User: The target is a phosphomannomutase from Bacillota, possibly just one domain: MQYRDTGRNSKCTPESWNKARKELIDAIVCMGYPEEFGEMIARNLRSEKMMRRMTAYLFSAKPRTAEEIADEMLALMSDRERWIAKKESEQANARYNEFLNGRSEEESK

The starting nanobody is: QVQLQESGGGLVQPGGSLRLSCAASGTSVRSNWMGWYRQAPGKERELVASILRRGVTLYAESVEGRFTISRDNVKNTLYLQMNSLKPEDTAMYYCRDQDTKSWGQGTQVTVSS

Predicted structure:
Amino acid sequence: MQYRDTGRNSKCTPESWNKARKELIDAIVCMGYPEEFGEMIARNLRSEKMMRRMTAYLFSAKPRTAEEIADEMLALMSDRERWIAKKESEQANARYNEFLNGRSEEESK
Amino acid sequence: QVQLQESGGGLVQPGGSLRLSCAASGTSVRSNWMGWYRQAPGKERELVASILRRGVTLYAESVEGRFTISRDNVKNTLYLQMNSLKPEDTAMYYCRDQDTKSWGQGTQVTVSS
Repeated sequence: MQYRDTGRNSKCTPESWNKARKELIDAIVCMGYPEEFGEMIARNLRSEKMMRRMTAYLFSAKPRTAEEIADEMLALMSDRERWIAKKESEQANARYNEFLNGRSEEESK
Repeated sequence: QVQLQESGGGLVQPGGSLRLSCAASGTSVRSNWMGWYRQAPGKERELVASILRRGVTLYAESVEGRFTISRDNVKNTLYLQMNSLKPEDTAMYYCRDQDTKSWGQGTQVTVSS
């Protein structure tokens, strides 16, 4: 456990990250899903900010299925992936994005 | 009943690749939430990859970017493509049907020079 006595950075400490992770996993478990599902969601979101947004979503939208939870996780992740793809596509062909989304043809059916 | 049979493990050098298979019967890999777990000597079994019913894939941090979970609905078979293998990936690998709570018997992966 590490503390940085700077006041502003206390929100983004290892303790703050761990608390956000625990709260997210607890919320998912409280909704009746396995703890391991909660752990996978938290790992894929990675950041404290995204985990807090997911937790807020769970309490406000009250999704009814694991698929809805996973869909929101993907939406939160795609903001990050969209930023990365934007930098690449502004100079490079969009082939990289098509490669990453190689299942788009199957989904368009 | 539900049966899950893993195969494809073996001895491989660091940096190498393996593809694990999990042939399923009595259950449907397309319809079910499936996962791959691993257990290293002296450690608890850990979830490394999961695929939900609609195809969303989830990975543990330690394998993300190197492992890919997939399925073949015609063969009713779940796969784990493991690339850039490291000695710390050495473990017994298990397929699990998360909906039925069923386990396979495991296949050994050993990454060693």

How does it sit on the target?

Reply: It has no reliably predicted placement. Every structure and binding outcome here comes from modelling the complex, with nothing measured. Residues are numbered sequentially along each chain, without an antibody numbering scheme.

User: What does L52F+R53A+Y59S do in the binder's CDR2?

Reply: The old residues have no defined contacts. The set is predicted to be strongly beneficial and becomes the baseline. Binder F52 now packs against target F37, A66, E67 and A70, A53 grazes target E67, and the S59 backbone hydrogen-bonds to target R43. The phenyl ring plausibly suits this largely nonpolar helical patch, but no single mutation can take the credit.

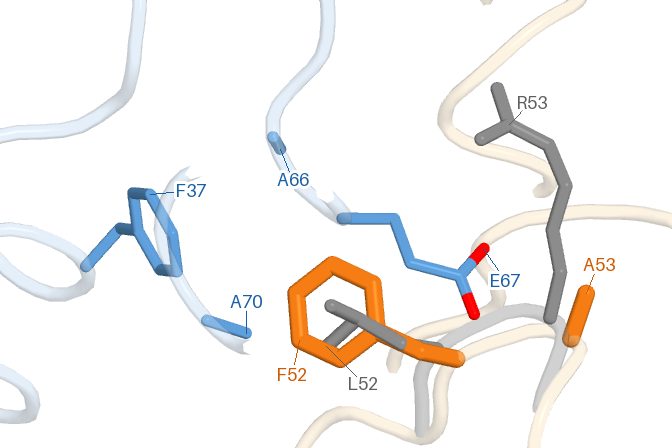
L52F and R53A near target F37, A66, E67 and A70, with old side chains gray, new ones orange and target residues blue. These views use one predicted model apiece and draw its polar contacts as dashes; the text goes by what most predictions agree on, which may be fewer bonds.

User: And F52Y+L58S+S59G?

Reply: Besides those F52 and S59 contacts, this involves L58, which lies against target F37, M40 and M73. The combination is predicted to be severely damaging, leaving no dependable pose. Serine probably cannot replace leucine's hydrophobic bulk, and tyrosine's hydroxyl may be awkward to bury.

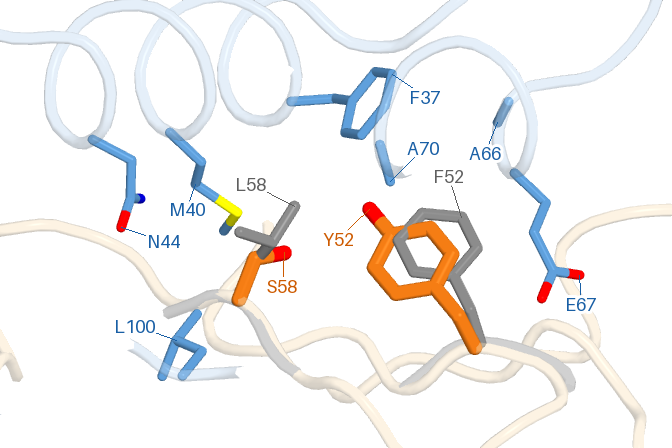
F52Y and L58S with target F37, M40, A66 and A70.

User: What about R54Q alone?

Reply: R54 forms a salt bridge with target D71, rests on target E67 and hydrogen-bonds to it through a backbone contact. The mutation is predicted to be deleterious. Q54 still touches E67 and hydrogen-bonds to D71, but the salt bridge and backbone bond disappear, as does binder L47's packing on target E36 and F37. This acidic spot likely prefers a positive charge.

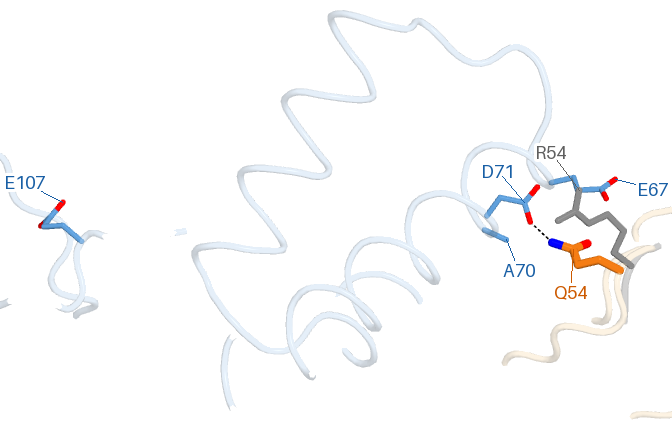
R54Q beside target E67 and D71.

User: How does F52H+V56Y+T57Y fare?

Reply: F52 covers the patch around target F37, V56 touches target L74, and T57 has no lasting contact. This round is predicted to be highly damaging, with no clear placement. Histidine may be too polar for the patch, or the tyrosines may crowd the loop.

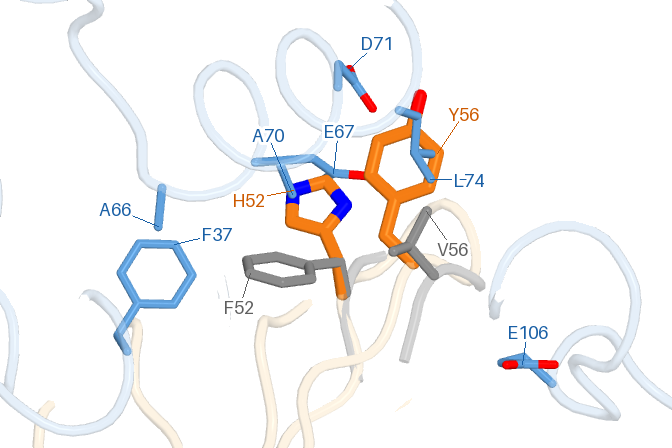
F52H and V56Y with target F37, A70 and L74.

User: What happens with F52Q+R54L+S59P?

Reply: These positions supply ring packing, the salt bridge to target D71 and the backbone bond to target R43. Changing them is predicted to be very deleterious, and the pose becomes uncertain. Glutamine is polar, leucine is uncharged and proline lacks a backbone NH, so each could contribute.

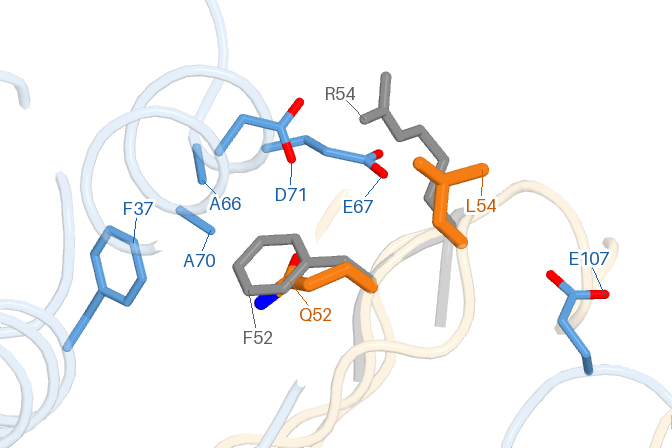
F52Q and R54L with target F37, E67 and D71.

User: And W33S+R54E+V56G?

Reply: Binder W33, in CDR1, lies against target Y33, F37 and A66, while R54 pairs with target D71 and V56 meets target L74. The trio is predicted to be severely damaging, without a settled pose. It strips away nonpolar surface and probably sets an acid against two target acids.

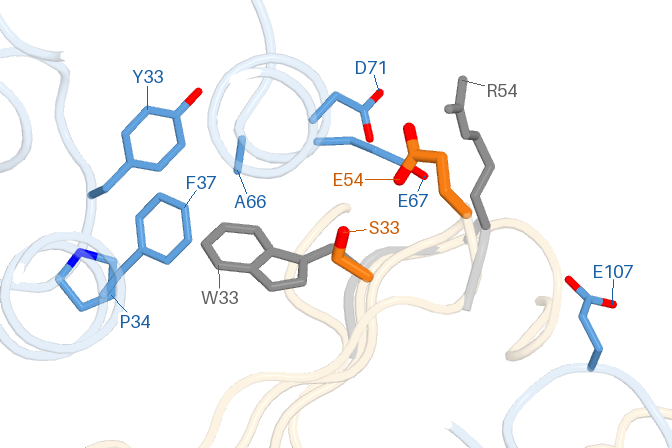
W33S and R54E with target Y33, F37, E67 and D71.

User: What of F52L+T57S+L58Q?

Reply: F52 and L58 both touch target F37, while T57 has no steady partner. Together the mutations are predicted to be strongly deleterious, and no reliable complex emerges. Polar glutamine beside target M40 and M73 is one plausible cause.

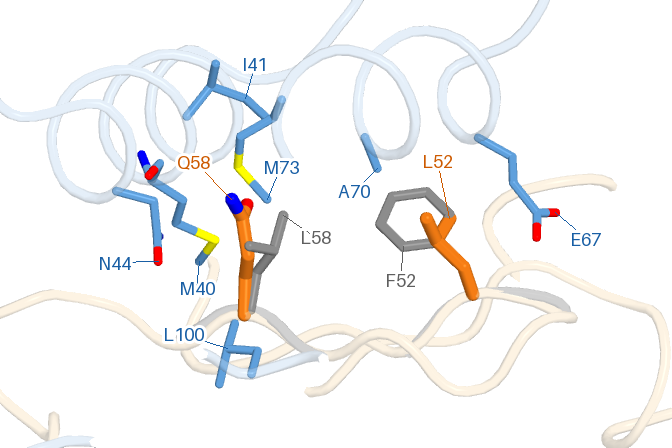
F52L and L58Q with target M40, A70 and M73.

User: How about R54K+T57V+S59Y?

Reply: R54 engages target E67 and D71, T57 is free, and S59 bonds to target R43. This set is predicted to be advantageous and becomes the baseline. K54 keeps the salt bridge and backbone bond, though not the packing on E67. V57 stays free, and the restored Y59 keeps the backbone bond to R43. Lysine preserves the charge, but the contacts do not explain the gain.

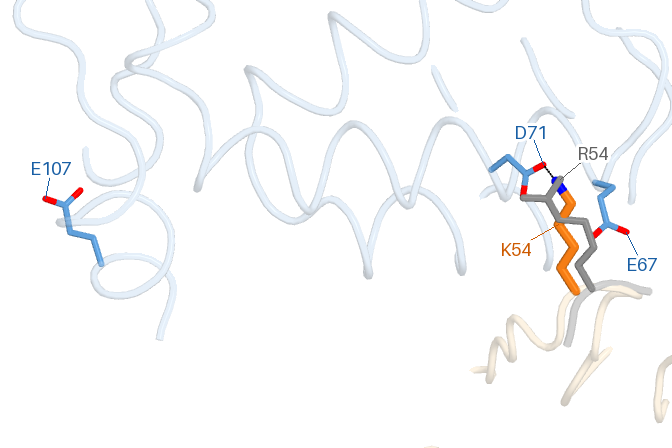
R54K beside target E67 and D71.

User: What does S50R+F52M+Y59H do?

Reply: S50 only brushes target M40, F52 sits on the nonpolar patch, and Y59 bonds to target R43. The result is predicted to be highly deleterious, with no trustworthy placement. A long, charged arginine may fit poorly beside M40, although its effect is not isolated.

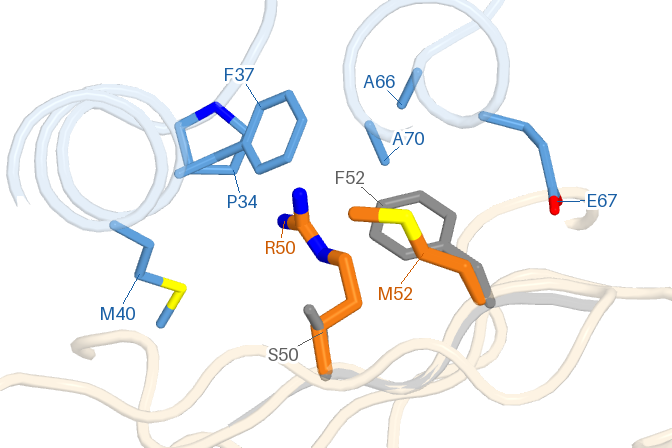
S50R and F52M with target F37, M40 and A66.

User: And S50T alone?

Reply: Starting from that same light contact with target M40, this mutation is predicted to be beneficial and joins the baseline. T50 still only brushes M40, while binder K54 gains packing on target E67. The added methyl might steady the loop, though the contacts leave the cause unclear.

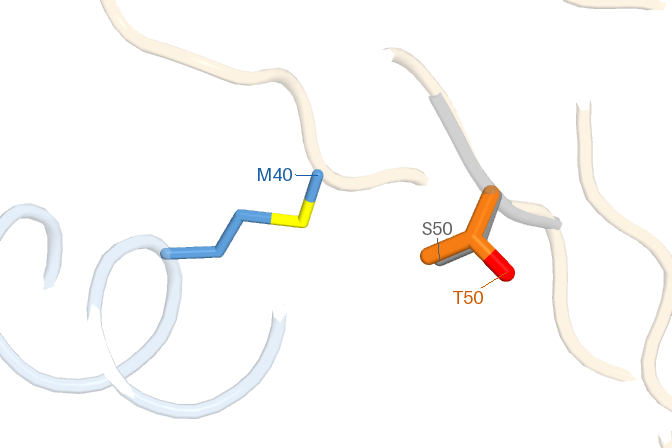
S50T beside target M40.

User: What about S28T+F52L+A53R?

Reply: S28 in CDR1 has no steady contact, F52 covers its usual patch, and A53 grazes target E67. The combination is predicted to be strongly damaging. T28 stays free and L52 loses target A70, while R53 gains packing, a backbone hydrogen bond and a salt bridge with E67. Those attractive contacts do not explain the decline, but arginine's bulk might strain the loop.

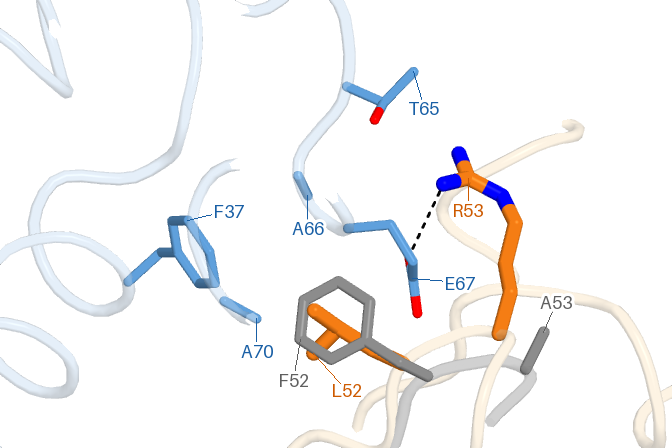
F52L and A53R with target F37, A66, E67 and A70.

User: How does A53S+K54E+G55V fare?

Reply: A53 and K54 meet target E67, K54 also pairs with target D71, and G55 has no regular partner. This round is predicted to be severely deleterious, with no defined pose. Charge reversal likely brings repulsion, and valine may resist a turn that glycine allows.

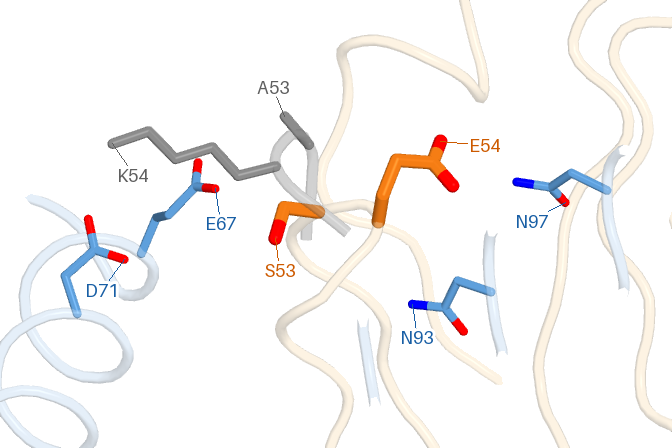
A53S and K54E with target E67 and D71.

User: And F52K+K54N+V56L?

Reply: The old residues contact target F37, D71 and L74, respectively, among others. Replacing them is predicted to be very damaging, and the placement becomes unreliable. A charge probably lands on the nonpolar patch while the acidic spot loses its partner.

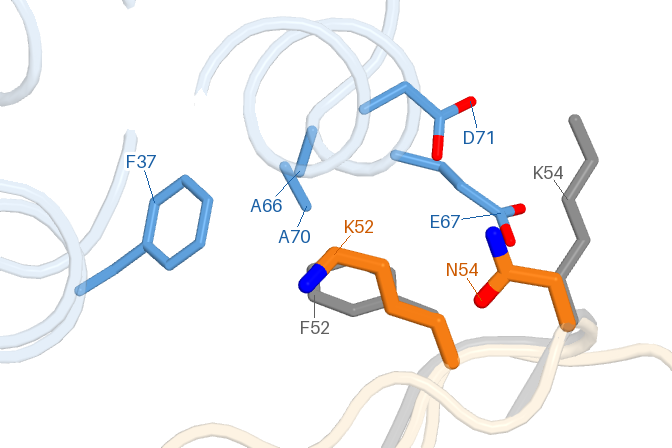
F52K and K54N with target F37, E67 and D71.

User: What does F52L do by itself?

Reply: F52 touches target F37, A66, E67 and A70. The swap is predicted to be neutral, so the baseline keeps phenylalanine. L52 retains only A66 and E67, and binder K54 stops packing on E67. A smaller hydrophobic group apparently suffices, suggesting that the earlier setbacks involving F52L owe more to the accompanying mutations.

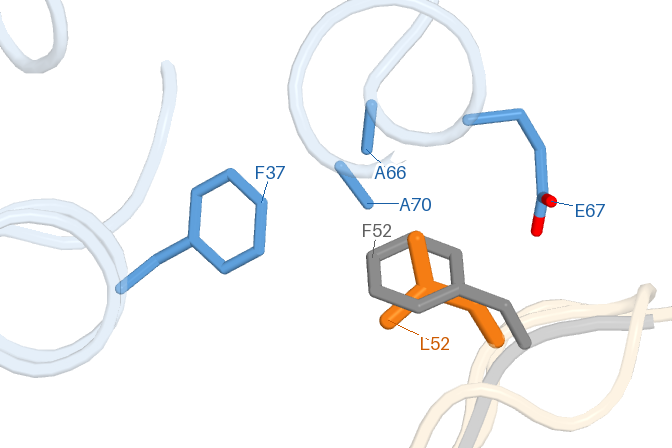
F52L with target F37, A66, E67 and A70.

User: What about T50R+F52M+Y59I?

Reply: T50 grazes target M40, F52 covers the patch, and Y59 bonds to target R43. The set is predicted to be highly damaging, again without a credible pose. Since leucine is tolerated at 52, arginine at 50 seems a likelier culprit than methionine, but the two never appear separately.

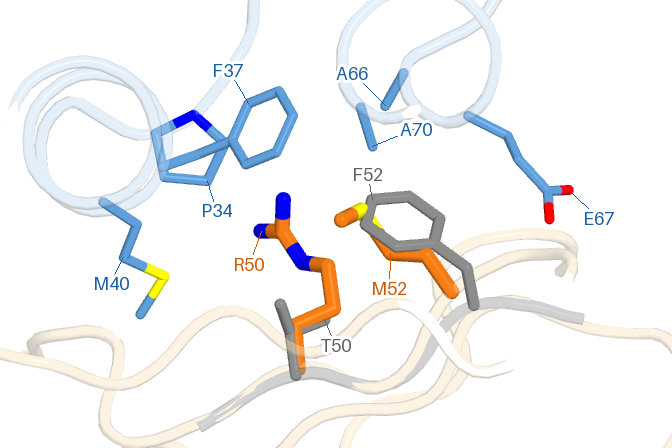
T50R and F52M with target F37, M40 and A66.

User: And A53Y alone?

Reply: A53 makes only glancing contact with target E67. The mutation is predicted to be strongly deleterious. Y53 packs on E67 while binder K54 loses its own packing there, so a large side chain may displace its neighbor. Together with the A53R round, this hints that removing arginine helped in the first round.

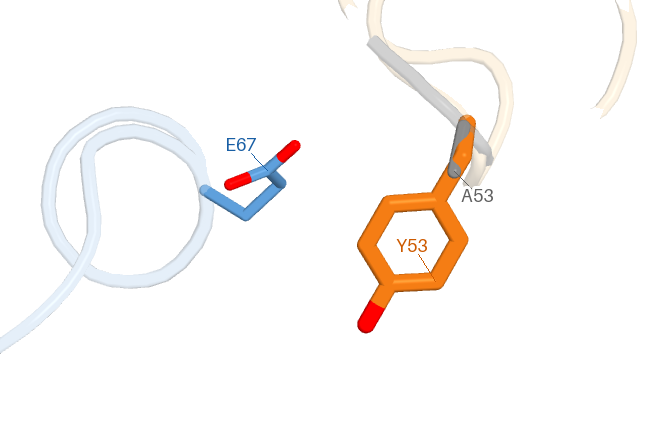
A53Y beside target E67.

User: How does F52W+K54D+L58F fare?

Reply: F52 and L58 share target F37, and K54 pairs with target D71. The combination is predicted to be severely damaging, with no convincing placement. Two larger rings may crowd each other, and aspartate likely repels the target's acids.

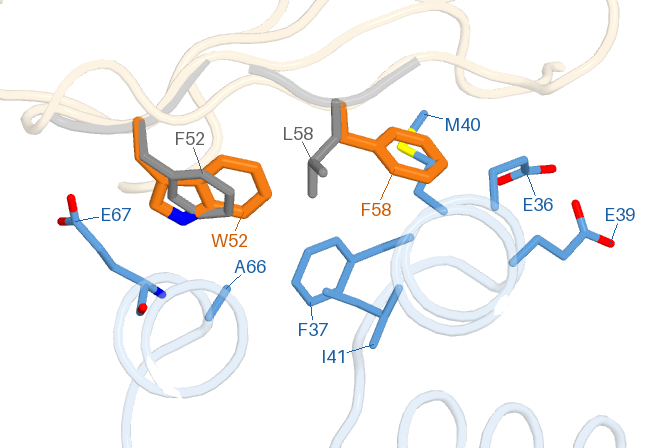
F52W and L58F with target F37, M40, A66 and E67.

User: Which design comes out best, and what does this target want?

Reply: The best carries S50T+L52F+R53A+R54K+T57V, with a confidently modelled interface and a large predicted advantage over the start: QVQLQESGGGLVQPGGSLRLSCAASGTSVRSNWMGWYRQAPGKERELVATIFAKGVVLYAESVEGRFTISRDNVKNTLYLQMNSLKPEDTAMYYCRDQDTKSWGQGTQVTVSS

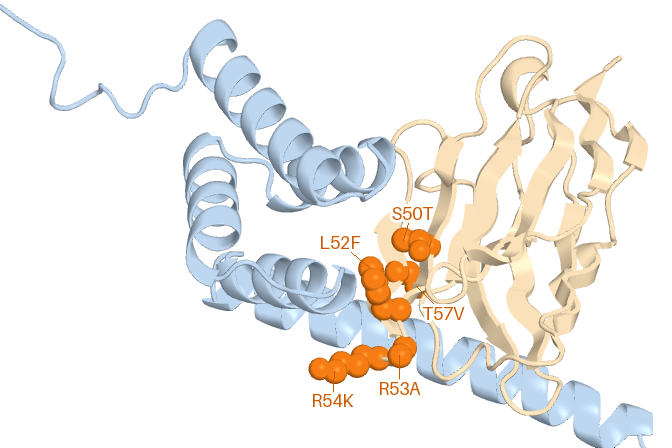
The final complex, with the target pale blue, the binder pale orange and side chains differing from the start as orange spheres.

The predictions favor nonpolar cover for the target's helical face: binder W33 and F52 around target F37 and A66, binder L58 against target F37, M40 and M73, and binder V56 on target L74. Leucine also serves at 52, while 33, 56 and 58 are only tested in combinations.

They also favor a positive charge at binder 54 for target D71, small alanine at 53 and threonine at 50. Binder 59 bonds to target R43 through the backbone, as either serine or tyrosine. In the unmutated framework, binder L47 packs on target E36 and M40, E61 and E64 meet target R43, with E64 forming a salt bridge, and E46 touches target E36 despite their like charges.

The clearest things to avoid are bulk at 53 and loss of the positive charge at 54. Combined mutations also argue, less directly, against arginine at 50 and polar or oversized residues at 52 and 58.